# Minibinder design against Hirschia 5-carboxymethyl-2-hydroxymuconate Delta-isomerase

Target sequence: MPNCLVEYSAPIAQHISPKQLVDTVQAAAIASDLFKPETVKTRALPFDCYTDHDGNPDFIHVTVAILPGRTPQQRQHLAQTMISNLKTLELSSTTLTVDIKDLDPAYTKTSI

Starting binder sequence: SITFDEFVDFAMRVLGSTDPEMRSFFSRQRFDFESYAAERGGSLSEAELRELAREMAAGYAAYAAD

Here is the predicted structure of the unmutated complex.
């Protein structure tokens, strides 16, 4: 159920593959112990036009959309796990941010 | 003060649950127990333990619905 969107400054791809970035975020969501592993979905989108982030030329921003019901401590743990896994990429001059949000009650999934 | 393992047993008893998947889920939530306790000086009242059990049950409901 959790949907992870990774938004990143395009120059990041010169240092790590977008696939590696996606896999790092996917693994972090699984490692949080909050979700069934098979329900975690992750995708990434590069940005060519953006402002500096806190004096850094690069950024990685992760939004994790989840079903409601997790406690503030569980949400903080998820965000901290995301940051910890992203740090293992050893990027320099990069601002890391994570936002946890609840999916709308109308959230719907189907296969065709 | 109660240990995490004692808390898991307490929570399952309070919730009236014998569901092994719920117990497994709770057993992976040590971080939540330790954070909650640390914010309250390391010792939890029965009312606080019941509150945490209910919050973890809500988390399990979300986990199970995924």
């Amino acid at each position: 159920m959790p949907n992870c969107l990774v938004e990143y400054s395009a120059p990041i791809a010169q240092h790590i593959s977008p696939k590696q970035l996606v896999d790092t975020v996917q693994a972090a969501a699984i490692a949080s112990d909050l979700f069934k592993p098979e329900t975690v979905k992750t995708r990434a989108l590069p940005f060519d036009c953006y402002t500096d982030h806190d004096g850094n030329p690069d950024f990685i921003h992760v939004t994790v959309a989840i079903l409601p019901g997790r406690t503030p401590q569980q949400r903080q743990h998820l965000a901290q796990t995301m940051i910890s896994n992203l740090k293992t990429l050893e990027l320099s001059s990069t601002t890391l941010t994570v936002d946890i949000k609840d999916l709308d009650p109308a959230y719907t999934k189907t296969s065709i | 003060s109660i240990t995490f393992d004692e808390f898991v047993d307490f929570a399952m008893r309070v919730l009236g649950s014998t569901d092994p998947e719920m117990r497994s889920f709770f057993s992976r939530q040590r971080f939540d127990f330790e954070s909650y306790a640390a914010e309250r000086g390391g010792s939890l009242s029965e009312a606080e333990l019941r509150e945490l059990a209910r919050e973890m049950a809500a988390g399990y409901a979300a986990y199970a619905a995924d």

All structures and binding effects described here are computed predictions, not measurements.

## Helices 2 and 3 and the target loops

Trial 1 mutates the binder from Y to Q at position 63 and A to P at position 65. The short version: likely much worse binding. Binder Y63 originally rests against target F35 and K36, while A65 grazes target L67. The variant cannot be placed reliably. Losing the aromatic ring or putting proline in helix 3 could each be responsible.

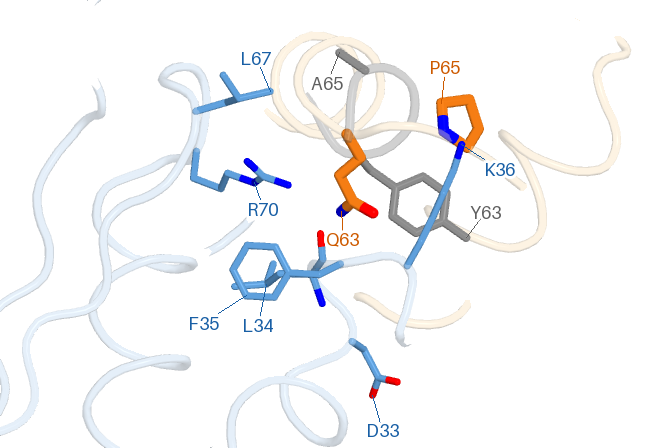
Binder Q63 and P65 overlaid on the earlier pose near target F35, K36 and L67, with old side chains gray, new ones orange and target residues blue. Dashes in these pictures mark polar contacts in a single prediction; some don't hold up in repeat predictions, and the text doesn't count them.

Trial 2, L to H at position 52, has essentially no predicted effect on binding. The binder's leucine makes no lasting contact, and histidine only brushes target T71 and Q73. Binder Y36 gains contact with Q73, but the mutation is not kept.

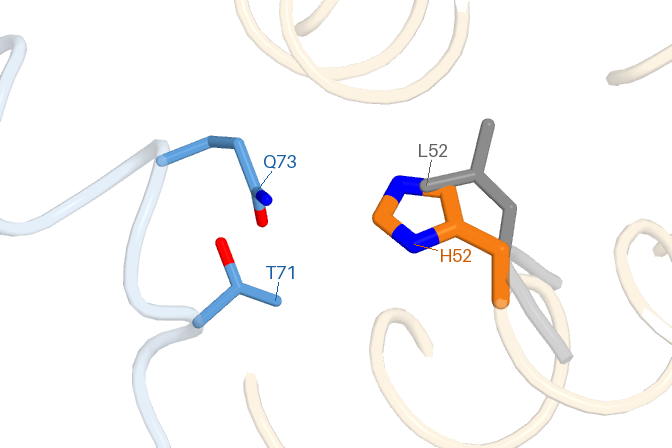
L to H at position 52, with target T71 and Q73.

With the parent sequence as the baseline, A to R at position 58 in trial 3 leaves predicted affinity about level. Both side chains only skim target G69, so arginine's length and charge appear to find no partner. The parent sequence stays.

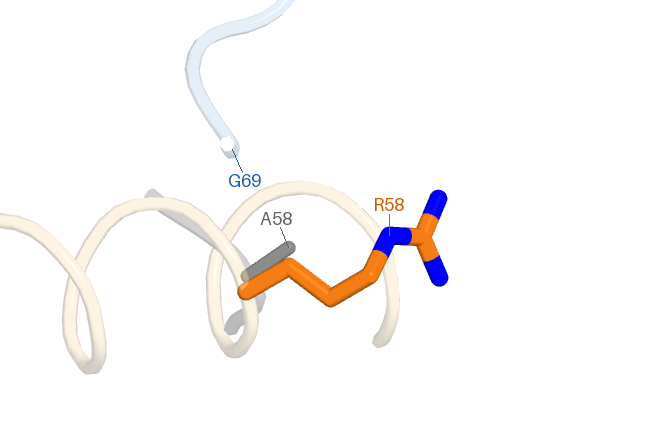
A to R at position 58, with target G69.

As a result of trial 4, E to L at position 21 and F to M at position 31, predicted affinity decreases sharply. Binder E21 only grazes target K36, whereas F31 lies against target Q74 and H77. Losing that flat ring is a plausible cause, but the variant has no dependable pose and neither mutation is tested alone.

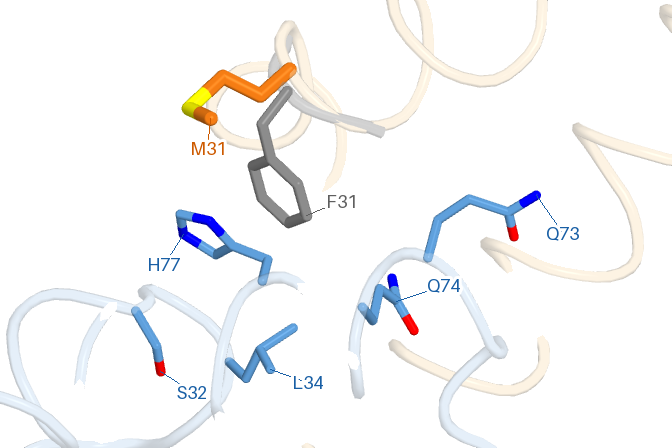
F to M at position 31, near target Q74 and H77.

Judged against the parent sequence, G to S at position 59 in trial 5 confers greatly improved predicted binding. Glycine sits loosely beside target G69, R70 and Q74. Serine hydrogen bonds to Q74 and forms a backbone-to-backbone bond with G69, while binder Y36 settles against target Q73. A small hydroxyl group seems well suited to reaching the Q74 amide without crowding the loop. S59 is carried forward.

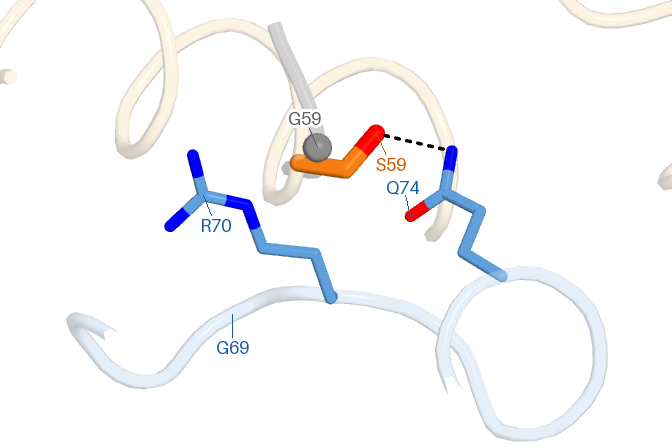
G to S at position 59, with target G69, R70 and Q74.

## The binder's C-terminal end

Trial 6 is D to L at position 66. Predicted affinity for the target: worsened. Aspartate contacts target M1 and T39 and forms a salt bridge with target R70. Leucine keeps the first two contacts and adds target K36, but the bridge goes, as does the backbone hydrogen bond from binder A64 to K36. This site may prefer a polar side chain.

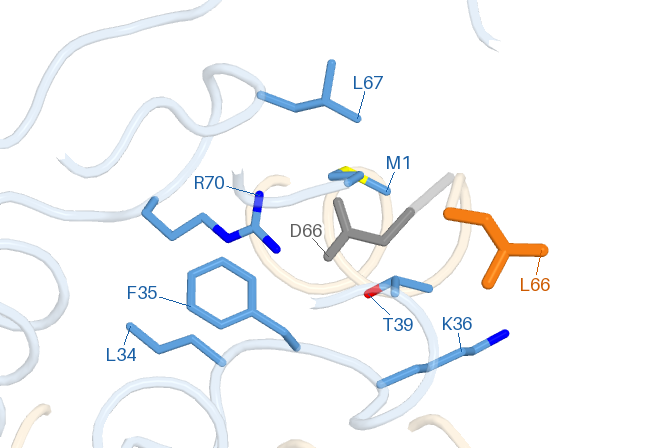
D to L at position 66, near target M1, K36, T39 and R70.

The short version for trial 7, Y to L at position 63 and D to Q at position 66: likely much worse binding. In the parent sequence, Y63 covers target L34, F35 and K36, and D66 pairs with target R70. No trustworthy pose emerges for the variant. Leucine may be a poor substitute for the broad ring, though the two mutations are not separated.

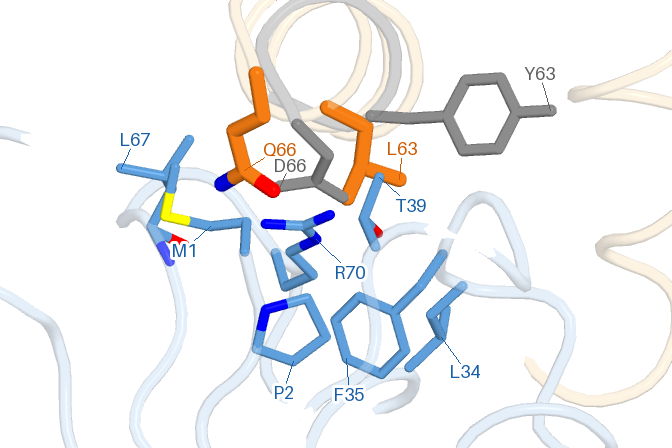
Binder L63 and Q66 overlaid on the earlier pose, near target M1, F35, T39 and R70.

For trial 8, E to R at position 55 and Y to L at position 63, the predicted effect on binding is strongly unfavorable. Binder E55 has only glancing contact with target G69 and T71, and again the variant cannot be placed with confidence. The mutation shared with trial 7 points toward the loss of Y63, although the charge reversal could contribute.

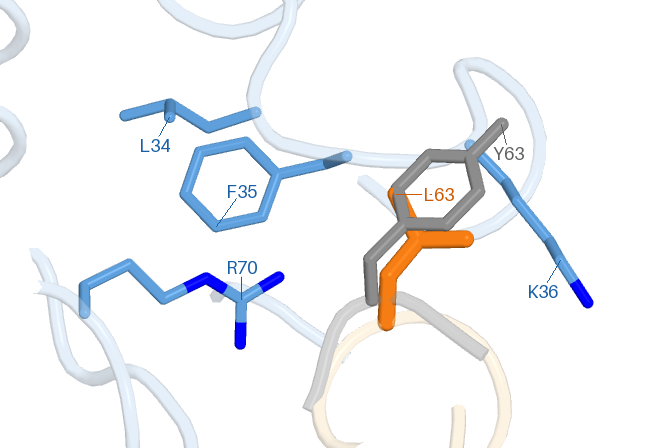
Y to L at position 63, near target L34, F35 and K36.

## Around target Q73 and K36

Relative to the parent sequence, E to Y at position 39 and R to H at position 40 in trial 9 lower predicted affinity. Binder E39 hydrogen bonds to target Q73, which R40 only brushes. Neither new ring holds a contact, and binder Y63 loses touch with target L34. The missing hydrogen bond may account for part of the decline.

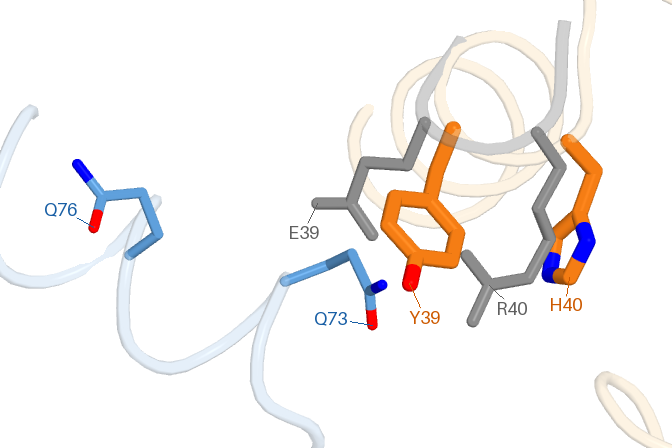
E to Y at position 39 and R to H at position 40, with target Q73 and Q76.

As a result of trial 10, A to R at position 58 and A to L at position 64, predicted affinity increases. The contacts do not explain this. Binder R58 still just skims target G69, position 64 trades its backbone hydrogen bond to target K36 for a light touch, and binder Y63 loses target L34. Since R58 alone was neutral earlier, L64 or the combination may be responsible. Both mutations are carried forward.

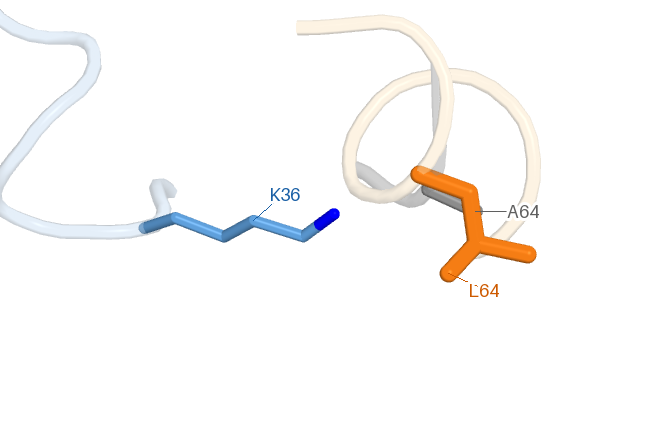
A to L at position 64, with target K36.

Judged against the new parent sequence, F to H at position 31 and L to E at position 64 in trial 11 confer no clear change in predicted binding. Histidine keeps the contact with target H77 but not Q74, so another ring may serve here. The backbone of binder E64 bonds to target K36, and binder R28 forms a salt bridge with target D33. Neither mutation is kept.

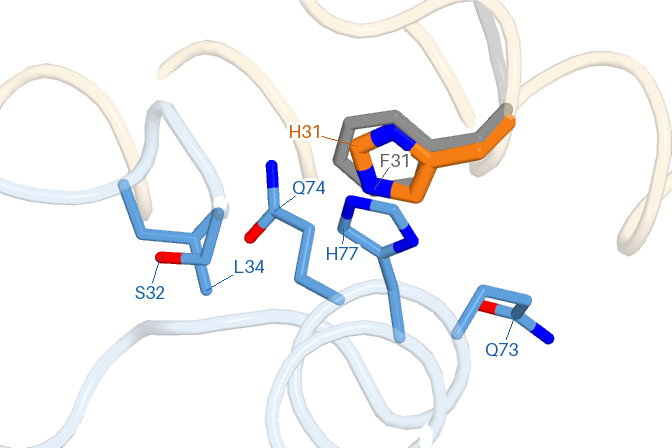
F to H at position 31, near target Q74 and H77.

Trial 12 is E to L at position 39 and E to F at position 55. Predicted affinity: much worsened. Leucine cannot make glutamate's hydrogen bond to target Q73, and phenylalanine stays as marginal to target G69 and T71 as the residue it replaces. Binder Y36 leaves Q73 and binder S59 loses its backbone bond to G69, suggesting a wider disturbance that a salt bridge from binder R28 to target D33 does not offset.

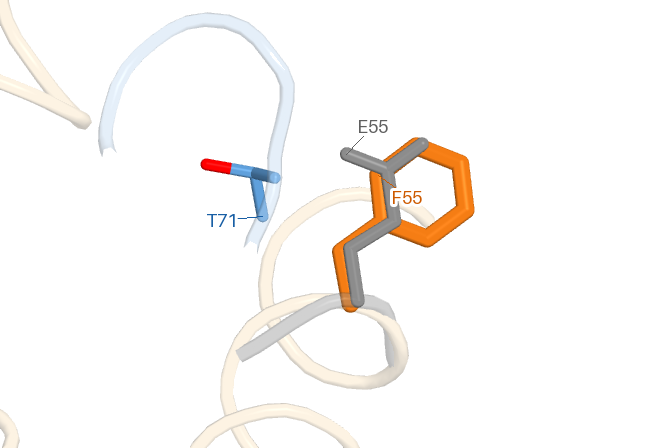
E to F at position 55, with target T71.

## Around target Q74 and D33

The short version for trial 13, F to Y at position 25 and L to H at position 52: likely better binding. Binder F25 leans on target L34, whereas tyrosine, with its added hydroxyl, hydrogen bonds to target Q74. Binder D32 gives up its own bond to Q74, and binder E39 fits more closely against target Q73. H52 again only brushes target T71 and Q73 and was neutral alone, making Y25 the likelier contributor. Both mutations are carried forward.

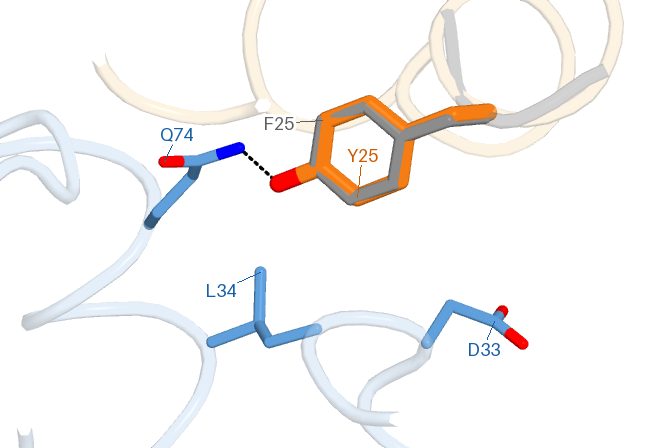
F to Y at position 25, with target D33, L34 and Q74.

For trial 14, Q to S at position 29 and A to L at position 65, the computed effect on binding is strongly unfavorable. Binder Q29 hydrogen bonds to both target Q74 and the backbone of target D33. Serine, probably too short, makes neither bond, and binder R28 no longer rests on D33. Position 65 grazes target L67 either way, so suspicion falls mainly on S29.

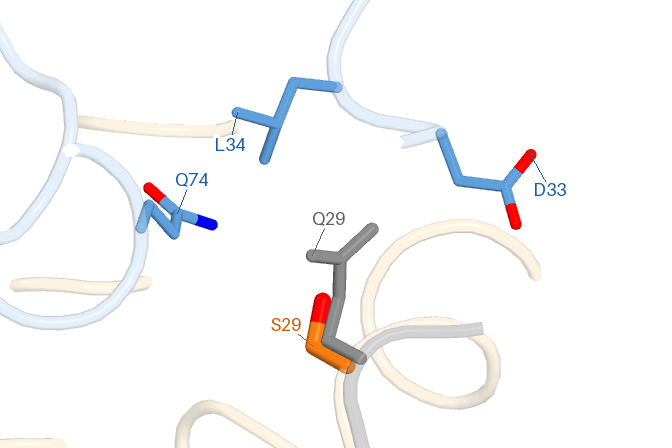
Q to S at position 29, with target D33, L34 and Q74.

With the parent sequence as the baseline, Y to F at position 36 and S to G at position 59 in trial 15 greatly lower predicted affinity. Either ring at 36 lies against target Q73. Glycine retains the backbone bond to target G69 but loses the bond to target Q74, while the backbone of binder D66 gains one to target K109. Together with trial 5, this suggests that the serine hydroxyl matters.

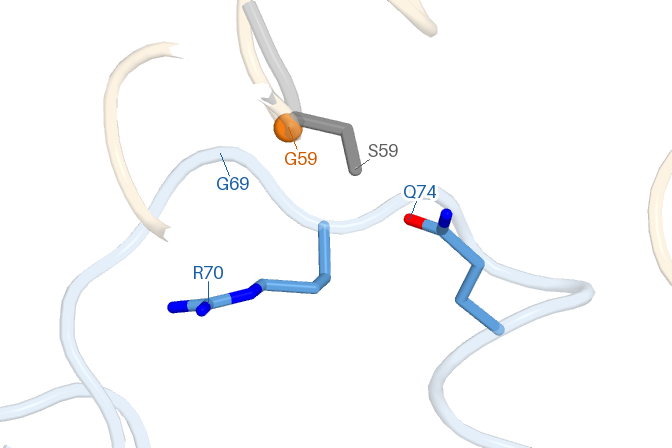
S to G at position 59, with target G69, R70 and Q74.

## The helix 3 and helix 2 faces

As a result of trial 16, R to L at position 58 and Y to I at position 63, predicted affinity falls steeply. Position 58 remains at the fringe of target G69. Isoleucine contacts target L34 and K36 but misses F35, which hints that tyrosine's contact with that aromatic residue is important. Binder L64 also loses a backbone bond to K36 present in the current parent sequence, while binder R28 gains a salt bridge to target D33.

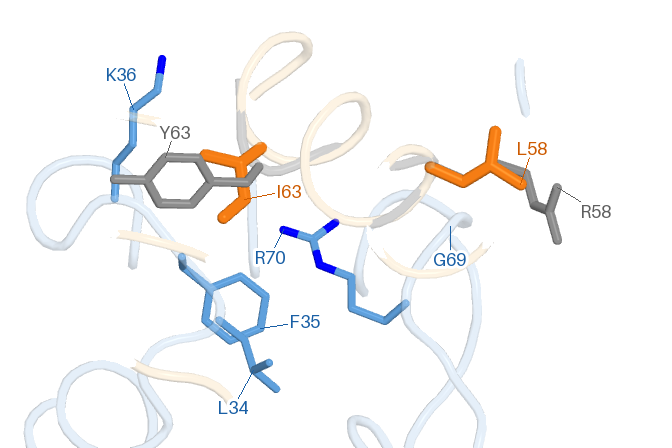
Y to I at position 63 and R to L at position 58, near target L34, F35, K36 and G69.

Judged against the parent sequence, F to H at position 31 and D to Q at position 66 in trial 17 leave predicted binding about the same. Histidine again retains target H77. Glutamine gives up the salt bridge to target R70 and a bond to the target M1 backbone, but hydrogen bonds to target T39 and contacts F35, which may compensate. Binder Y25 gains target L34, and binder L64 loses its bond to target K36. Neither mutation is kept.

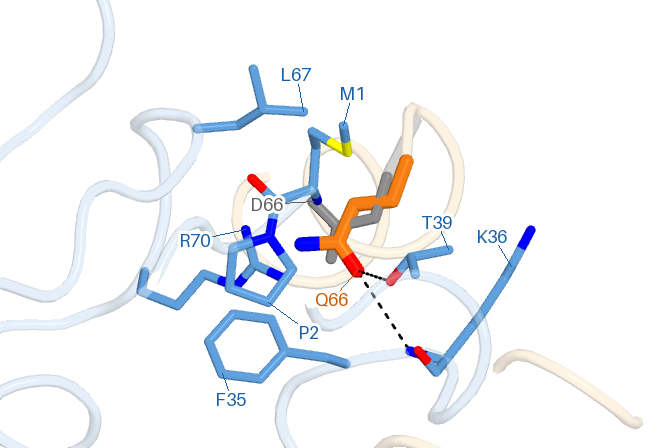
D to Q at position 66, near target M1, F35, T39 and R70.

Trial 18 is R to K at position 58. Predicted affinity: maintained. Both positive side chains only skim target G69, and a new backbone bond from binder D66 to target K109 brings no evident benefit. R58 stays.

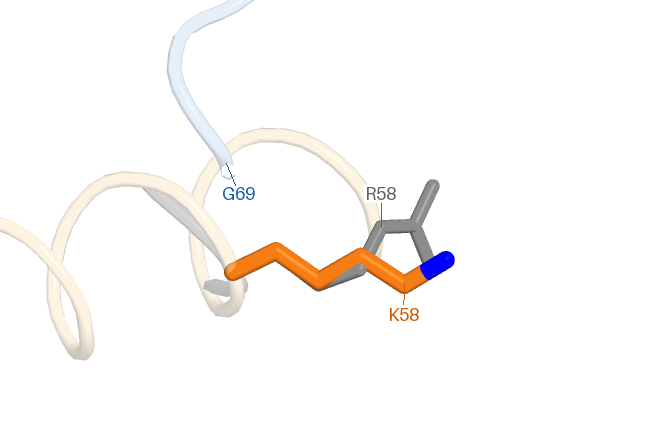
R to K at position 58, with target G69.

The short version for trial 19, Q to R at position 29 and E to R at position 39: likely worse binding. Binder R29 keeps the bond to the target D33 backbone but loses target Q74, and R39 bonds to target Q73 without lying against it. Binder Y25 also loses Q74, binder D32 shifts from Q74 to target T71 and Q73, and binder R28 swaps close contact with D33 for a salt bridge. The arginines may unsettle the network around Q74.

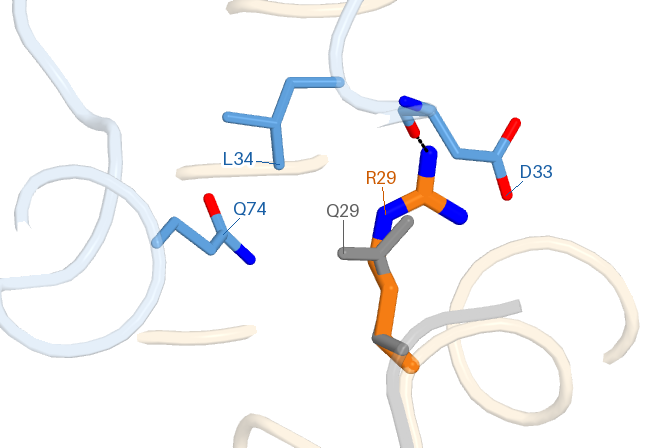
Q to R at position 29, with target D33, L34 and Q74.

## The whole interface

The best design comes from trial 13 and is predicted to bind far better than the start. It carries Y25, H52, R58, S59 and L64.

Final binder sequence: SITFDEFVDFAMRVLGSTDPEMRSYFSRQRFDFESYAAERGGSLSEAELREHAREMARSYAAYLAD

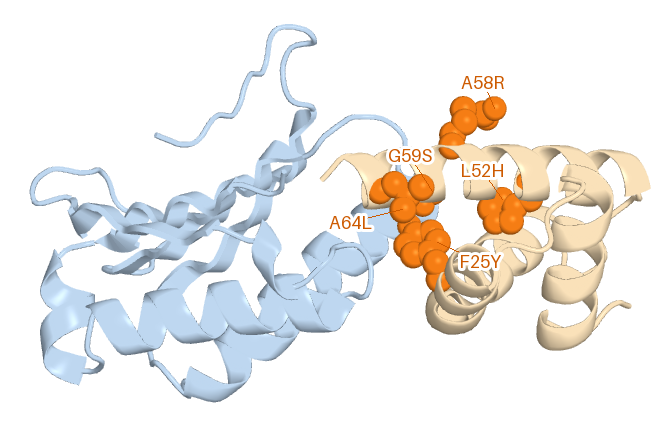
The final complex, with the target pale blue, the binder pale orange and side chains that differ from the start as orange spheres.

The predictions favor a binder that surrounds target Q74 with hydrogen bonds: a small hydroxyl at position 59, tyrosine at 25, and a glutamine at 29 that also reaches the target D33 backbone. Nearby, they favor glutamate at 39 against target Q73 and a ring at 31 against target H77. At the binder's C-terminal end, they favor tyrosine at 63 against target F35 and K36, and a polar residue at 66, either aspartate or apparently glutamine. Binder positions 52 and 58 touch the target lightly and tolerate some variation.

The changes to avoid are removing the hydroxyl at 59, replacing the ring at 63, substituting Q29 or E39, and putting leucine at 66. The evidence for positions 25, 29, 31, 39 and 63 comes from paired mutations, so those preferences are less certain than the one for serine at 59.